Editing a nanobody against a nuclear transport factor 2 family protein

The target was a nuclear transport factor 2 family protein from Pseudomonadota.

Target sequence: MPVSQFRTKDRPAQSFDYADFFKRYAKAFEQSLADPSHIPTLRSFFAEHFLGLSFEGTVEAGTNDENFGRMLDEGYAFYKAIGTTAMRVEKVIAQPLHEDHDRIEVFYTAEYRRPGGAQLSIPFSVVYLTQRRADGAKIFAFIAGDEMALYRQYGLVDENGKPT

Starting nanobody sequence: EVQLVESGGGLVQPGGSLRLSCAASGSTFDRYAKAWYRQAPGKGRELVAGILRSGSTVYADSVKGRFTISRDNAKNTLYLQMNSLRPEDTAVYYCAFLRLYGLAAFVKAYWGQGTLVTVSS

The two are predicted to dock like this:
């Protein structure tokens, strides 16, 4: 007797346009830096609950509520103060995980104006976990890279983490 | 999880000085960007001073040259030295610890309860 065949469900992450999704996300970030009335649009990219993970293994839970919107606005004042002027999406690599869930690596270039007026461009990437839904995709986790390593690479700090 | 407790607020005359402290619980103090914010009555919360994990500092224009942010990683404490205080510096001052997720993701912030600074003759 032939054994029963499990049918693997076809879940192609490639059918959802994640390049467009993250370009709109980056635009919402830039708009929210200038004008907090865009914060609700930025929040719409996130699930109701989400996890922030650092490369050091920190896991922090968040809830997508009005408090989250206020924290984004207040924290974006900090991004402005360090000189952030733009955020470009360079490349998006999507990989299916399971069912309606995907792993998305997004390659950004952040633009900065240094004290004294010089321009600085920093490439980096972030890994996101998304859930595809009827109303589009939602971010429910994101994994940050080592930002201190970037600061050392671009000369913002020395090998011991001291400002240059 | 991070718990933050501010201290050092009070009543001071114009031209006076105060030093605010923010004690943090937790072993990851050095993993956060840190900042002082303030909120005057009827106004929104505004950034006063920030210090990156790198140690680089930023200041609001209204406080440059008068305020100094600093940290002591060994004591898990953030400081704001406020000199040449003015009536318009009257506000509740909050310390905040910020985790910046990938520069483009979003900010997770932890806040203290605030400490009142009143600058009045």
């Amino acid at each position: 007797m032939p054994v029963s065949q499990f049918r693997t469900k076809d879940r192609p992450a490639q059918s959802f346009d994640y390049a467009d999704f993250f370009k709109r996300y980056a635009k919402a970030f830039e708009q929210s830096l200038a004008d907090p009335s865009h914060i609700p649009t930025l929040r719409s990219f996130f699930a109701e609950h989400f996890l922030g993970l650092s490369f050091e293994g920190t896991v922090e839970a968040g809830t997508n509520d009005e408090n989250f919107g206020r924290m984004l606005d207040e924290g974006y004042a900090f991004y402005k103060a360090i000189g952030t002027t733009a955020m470009r999406v360079e490349k998006v690599i999507a990989q299916p995980l399971h069912e309606d869930h995907d792993r998305i690596e997004v390659f950004y270039t952040a633009e900065y104006r240094r004290p004294g007026g010089a321009q600085l461009s920093i490439p980096f990437s972030v890994v996101y976990l998304t859930q595809r839904r009827a109303d589009g995709a939602k971010i429910f986790a994101f994994i940050a890279g080592d930002e201190m390593a970037l600061y050392r690479q671009y000369g913002l700090v020395d090998e011991n983490g001291k400002p240059t | 999880e991070v718990q933050l407790v501010e201290s050092g607020g009070g009543l001071v005359q114009p031209g006076g000085s105060l030093r605010l402290s923010c004690a943090a619980s937790g072993s990851t103090f050095d993993r956060y960007a840190k900042a002082w914010y303030r909120q005057a009555p009827g106004k929104g919360r505004e950034l006063v001073a920030g210090i990156l994990r790198s140690g680089s500092t930023v200041y609001a224009d209204s406080v440059k040259g008068r305020f100094t942010i600093s940290r002591d990683n060994a004591k898990n404490t953030l400081y704001l030295q406020m000199n040449s205080l003015r009536p318009e510096d009257t506000a509740v001052y909050y310390c905040a610890f910020l985790r910046l997720y990938g520069l483009a993701a979003f900010v997770k912030a932890y806040w203290g309860q605030g400490t009142l600074v009143t600058v009045s003759s």

All structures and binding effects here were computed rather than measured, and they may be mistaken.

When L52F was introduced, the prediction was looser binding than for the reference, meaning the best design so far, here the starting nanobody. Binder Leu52, in CDR2, had rested against target Phe78 and Ile82. The mutant could not be placed reliably on the target, so its contacts were unknown. Phenylalanine kept the position hydrophobic, which suggested that the trouble lay in the size or shape of its ring.

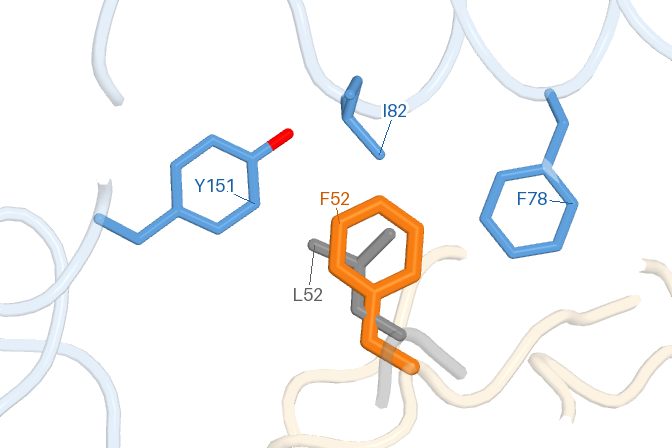
The binder's L52F edit, with the old side chain in gray, the new one in orange, and target Phe78, Ile82 and Tyr151 in blue. The close-ups each come from a single predicted structure, whose polar contacts are dashed; the text follows the consensus of the predictions, so the two can differ.

G55Q made the nanobody bind about the same, according to the prediction. Binder Gly55, in CDR2, had only grazed target Pro163, whereas glutamine lay against it, and binder Leu47 also gained contact with target Ala81. The added contact brought no clear benefit, and the edit was not kept.

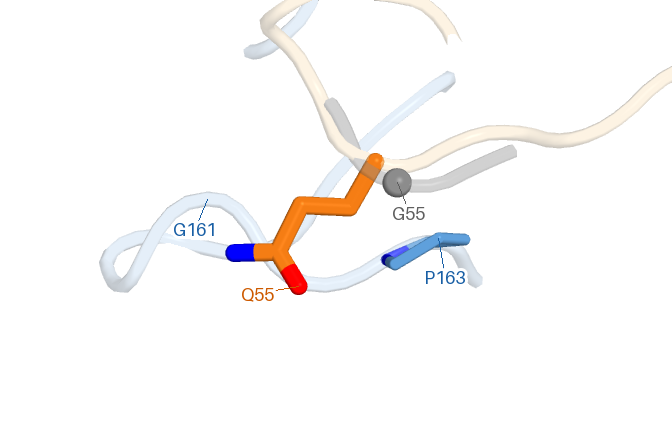
G55Q, shown with target Gly161 and Pro163.

When A35S was made in the reference, predicted binding was greatly weakened. Binder Ala35, in CDR1, had set its methyl group against target Phe78, and no dependable pose emerged with serine. A hydroxyl is a small addition, but it may have been costly to bury beside an aromatic ring without a hydrogen-bond partner.

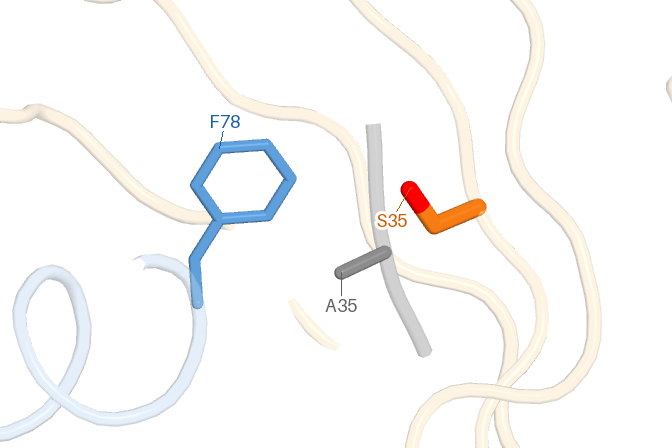
A35S, shown with target Phe78.

Checked computationally, L52S looked like a large downgrade. It removed the CDR2 leucine that touched target Phe78 and Ile82, and left the binding arrangement uncertain. Serine was probably too short and polar to cover that surface. Together with L52F, this suggested that a medium-sized hydrophobic side chain suited the site.

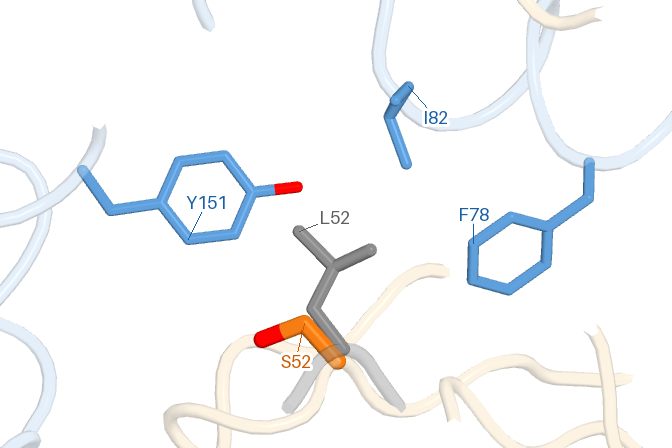
L52S, with the mutant laid onto the reference pose beside target Phe78, Ile82 and Tyr151.

After Y101K, the binder was predicted to hold the target far more loosely than the reference did. Binder Tyr101, in CDR3, had lain against target Gly52, Leu53, Phe142 and Ala144 while hydrogen bonding to Glu60. Lysine could in principle pair with that glutamate, but the mutant gave no trustworthy pose. A flexible, charged chain was probably a poor substitute for the broad ring.

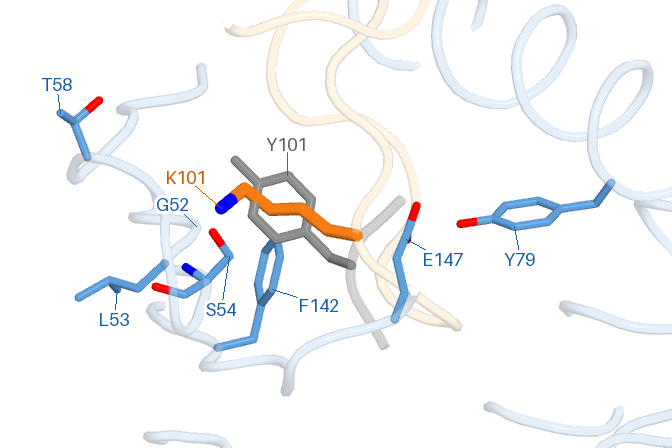
Y101K among target residues including Gly52, Leu53, Phe142 and Glu147.

Introducing L100P gave looser modelled binding. Binder Leu100, in CDR3, had packed against target Phe78 and Tyr79, and where the proline mutant would sit was unclear. Proline has less reach than leucine and restricts the backbone, so either lost packing or a distorted loop could have been responsible.

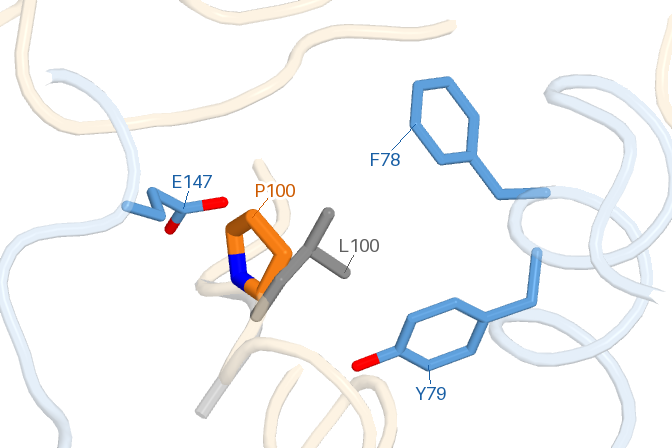
L100P, with the mutant superimposed on the reference pose near target Phe78, Tyr79 and Glu147.

A105P made the nanobody a far better binder in the prediction. Binder Ala105, in CDR3, had formed a backbone hydrogen bond to target Tyr25. Proline instead packed against target Tyr25 and Tyr76, and binder Ser54 gained contact with target Tyr151. Proline's ring often sits well on aromatic side chains, and here it may also have steadied a useful loop shape. This mutant became the reference.

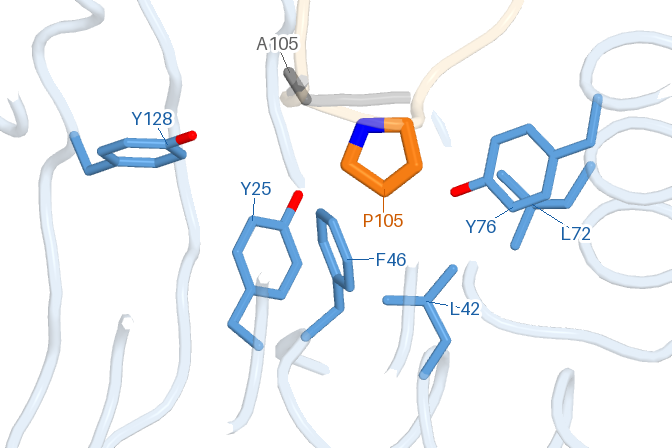
A105P among target residues including Tyr25, Phe46, Leu72 and Tyr76.

When P105R went into the new reference, computed binding fell sharply. Proline's packing on target Tyr25 and Tyr76 gave way to arginine contacts with Phe29 and Met87 and a backbone hydrogen bond to Tyr76. Binder Gly102 and Ala104 gained backbone hydrogen bonds, while binder Ser54 lost target Tyr151. The new bonds apparently could not make up for losing the ring and putting a charge in largely nonpolar surroundings, and proline stayed.

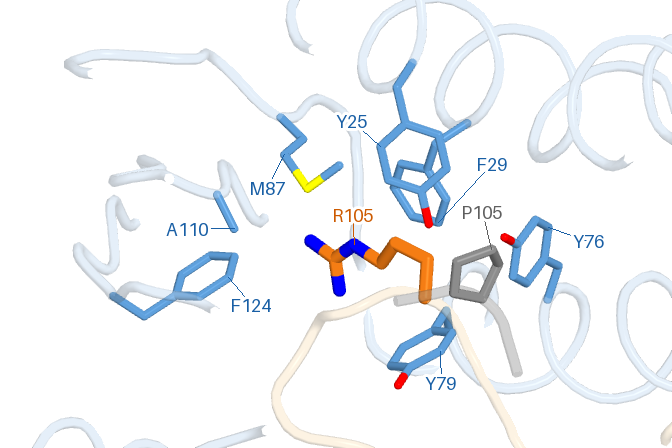
P105R, with target residues including Tyr25, Phe29, Tyr76 and Met87.

In the calculations, A109I looked like a major upgrade. Binder Ala109, late in CDR3, had touched target Met71, and isoleucine reached Glu74 as well. Elsewhere, binder Leu52 gained target Tyr151 and binder Arg99 gained packing on target Ser54 and Glu60, while binder Lys108 lost its packing on that glutamate. The larger, branched side chain probably covered the target helix more fully, including the nonpolar stem of Glu74. The reference now carried both A105P and A109I.

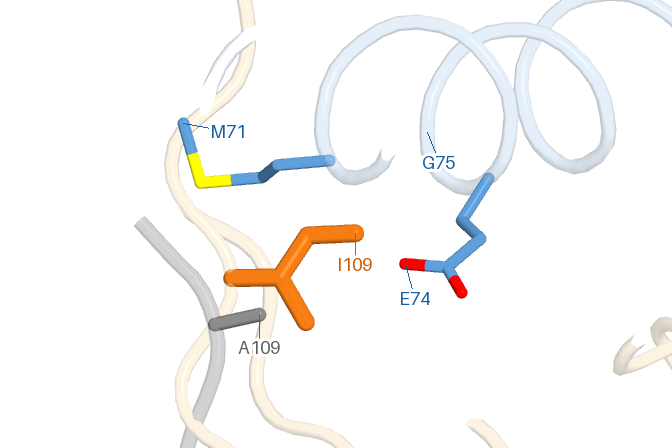
A109I, shown with target Met71, Glu74 and Gly75.

After R53Y, the binder's predicted grip was much looser than the reference's. Binder Arg53, in CDR2, had formed a salt bridge with target Glu56 and touched Met148. Tyrosine kept Met148, added target Tyr151 and hydrogen bonded to Glu147. Binder Arg31 and Arg99 took up salt bridges with Glu56, but binder Leu52 and Ser54 lost Tyr151. The ring may have displaced its neighbours, and the replacement charge pairs may have been worth less than the original.

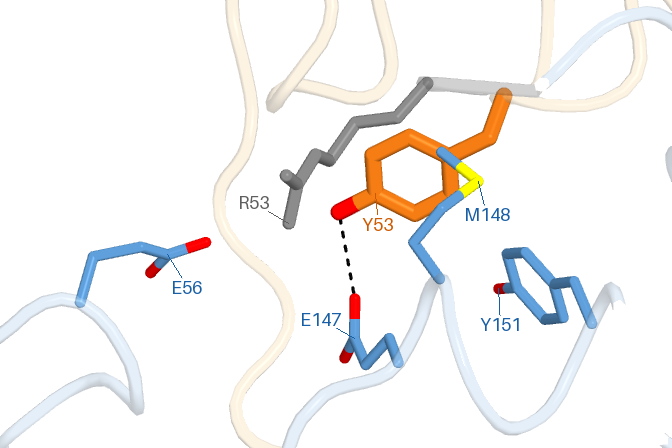
R53Y beside target Glu56, Glu147, Met148 and Tyr151.

With V58F introduced, the expected result was looser binding. Binder Val58, in CDR2, had sat against target Ala81 and Ile82. Phenylalanine kept these and reached Phe78, but the backbone hydrogen bond from binder Gly102 to target Glu147, present in this reference, disappeared. The extra bulk may have shifted the binder enough to disturb CDR3.

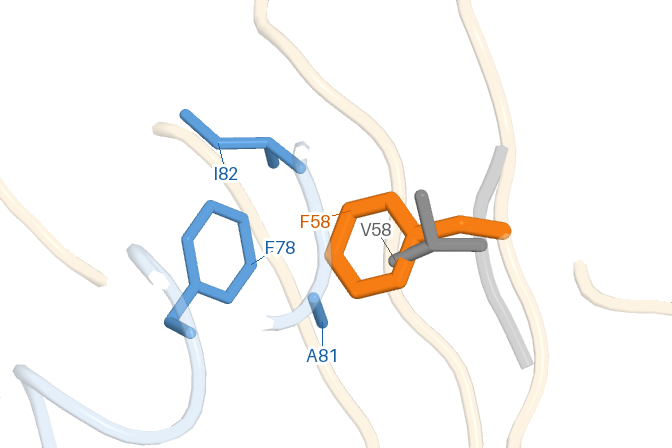
V58F beside target Phe78, Ala81 and Ile82.

Y101R made the nanobody bind far worse in the model. Arginine retained the tyrosine's contacts with target Gly52, Phe142 and Ala144, lost Leu53, and turned the hydrogen bond with Glu60 into a salt bridge. Binder Arg99 gained a hydrogen bond to target Thr58 but lost packing on target Ser54 and Glu60. As with lysine, a complementary charge seemed unable to replace the fit of the aromatic ring.

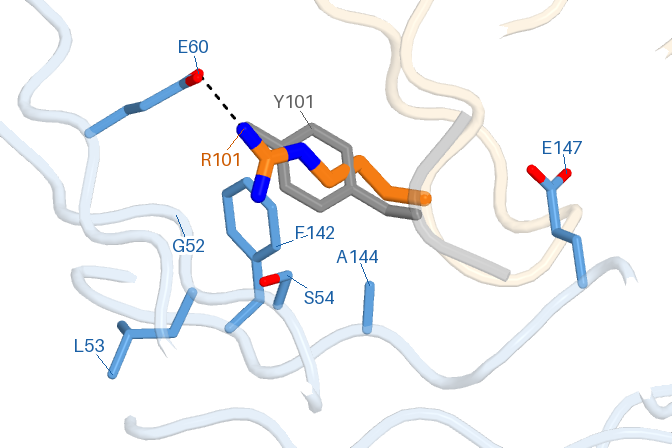
Y101R among target residues including Gly52, Leu53, Glu60 and Phe142.

When L103E was placed in the reference, modelled binding was weakened. Binder Leu103, in CDR3, had by this stage been resting on target Leu150 and Tyr151. Glutamate hydrogen bonded to target Tyr112 and Tyr151 and touched Phe124, but lay close to the like-charged Glu147. Binder Gly102 and Pro105 also lost backbone hydrogen bonds, to target Glu147 and Tyr25 respectively. Repulsion and lost hydrophobic packing plausibly outweighed the new bonds.

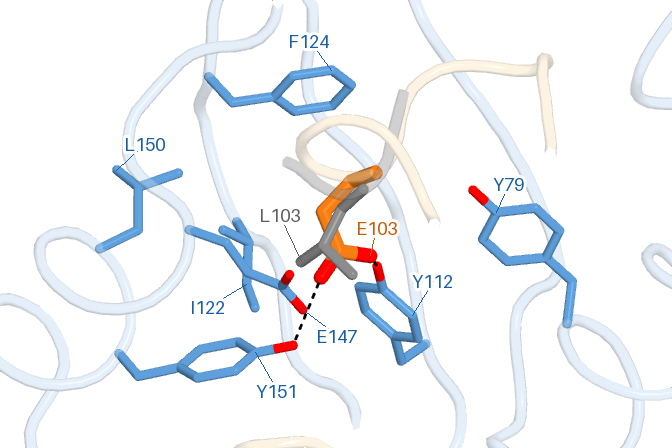
L103E, with target residues including Tyr112, Phe124, Glu147, Leu150 and Tyr151.

On computational checking, G102R looked like a severe downgrade. Binder Gly102, in CDR3, had bonded to target Glu147 through its backbone. Arginine formed a salt bridge with that residue and hydrogen bonds to target Tyr79, Tyr112 and Tyr151. Meanwhile, binder Leu100 lost its backbone bond to Tyr79, and binder Leu52 and Leu103 lost Tyr151. The contacts alone did not explain so large a drop, though the loop may have needed glycine's small size or backbone freedom.

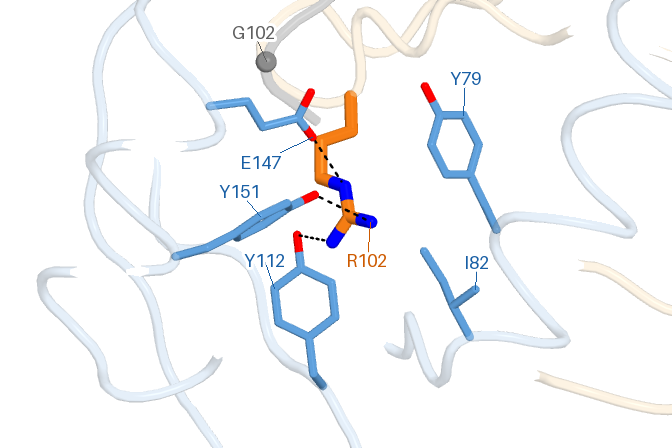
G102R, with the reference binder laid onto the mutant's pose near target Tyr79, Tyr112, Glu147 and Tyr151.

After I109T, the binder was expected to hold on much more loosely than the reference. Isoleucine had packed against target Met71 and Glu74, whereas threonine only brushed Met71. Both side chains branch near the backbone, so branching alone was evidently insufficient. As the comparison with alanine had suggested, hydrophobic reach seemed to matter.

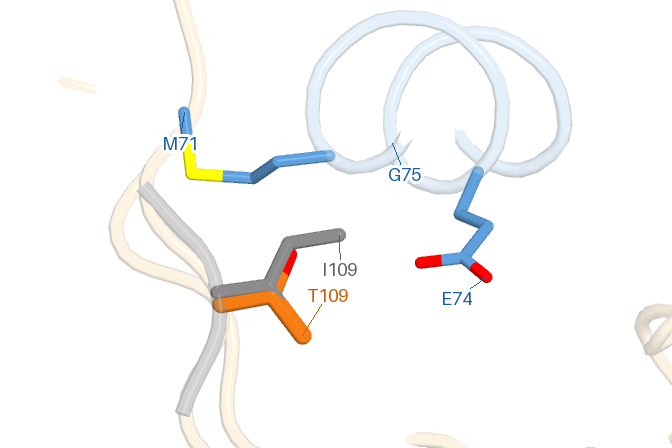
I109T, shown with target Met71, Glu74 and Gly75.

Introducing P105L led to far looser predicted binding. In this reference, binder Pro105 nestled among target Tyr25, Phe29, Met87 and Tyr108, with backbone hydrogen bonds to Tyr25 and Tyr76. Leucine kept the same packing partners but lost the bond to Tyr25. Among other shifts, binder Leu52 and Ser54 lost target Tyr151. Since alanine, arginine and leucine all fell well short, proline's compact shape and constrained backbone probably mattered beyond hydrophobicity.

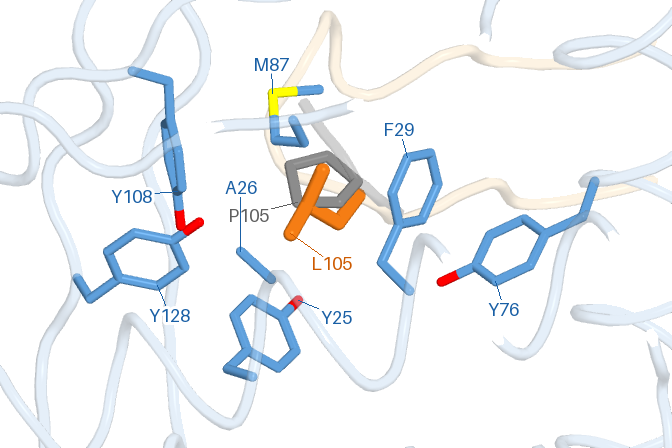
P105L among target residues including Tyr25, Phe29, Tyr76, Met87 and Tyr108.

L98Y made the nanobody a much poorer binder by prediction. Binder Leu98, near the start of CDR3, had leaned on target Phe78, and the mutant yielded no reliable placement. Tyrosine's longer, polar-tipped ring may not have fitted among the binder side chains already gathered there. The edit was dropped.

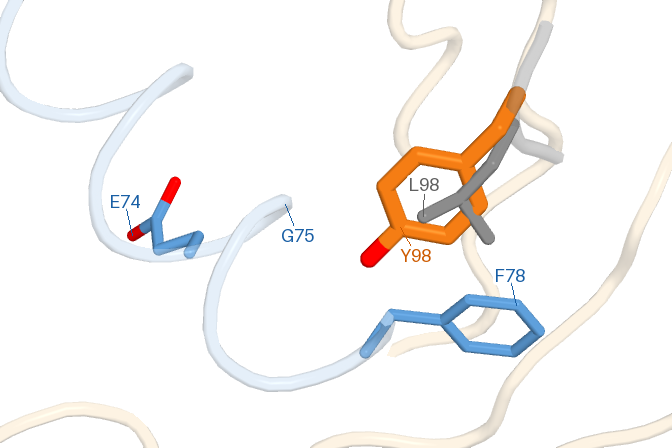
L98Y, with the mutant overlaid on the reference pose beside target Glu74, Gly75 and Phe78.

The best design overall carried A105P and A109I. It was predicted to bind far better than the starting nanobody, and its interface was modelled with confidence.

Final sequence: EVQLVESGGGLVQPGGSLRLSCAASGSTFDRYAKAWYRQAPGKGRELVAGILRSGSTVYADSVKGRFTISRDNAKNTLYLQMNSLRPEDTAVYYCAFLRLYGLAPFVKIYWGQGTLVTVSS

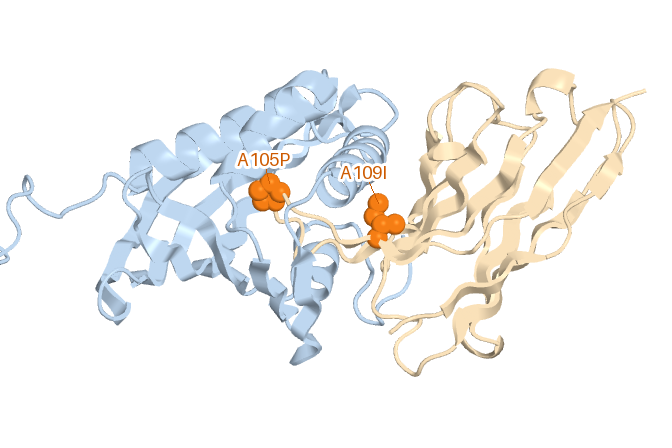
The whole final complex, with the target in pale blue, the binder in pale orange, and the side chains from A105P and A109I as orange spheres.

The predictions favored a closely fitted, largely hydrophobic CDR3. They preferred proline at binder position 105, among target Tyr25, Phe29, Met87 and Tyr108, and isoleucine at position 109, against target Met71 and Glu74. They also favored keeping the aromatic Tyr101, the small Gly102 and the nonpolar Leu103 in that loop. Around target Phe78 and Ile82, small or medium aliphatic side chains fared best, as supplied by binder Ala35, Leu52, Val58, Leu98 and Leu100. Polar contacts completed the interface, with binder Arg53 paired to target Glu56 and binder Tyr101 bonded to target Glu60. Binder Arg99 and Tyr110 also engaged Glu60, and binder Phe106 sat among target phenylalanines, although no edit tested those positions.

The predictions argued against larger aromatic rings around target Phe78, polar replacements at hydrophobic contacts, a negative charge beside target Glu147, and proline at binder position 100. New salt bridges and hydrogen bonds were no guarantee of improvement when they came at the expense of the existing fit.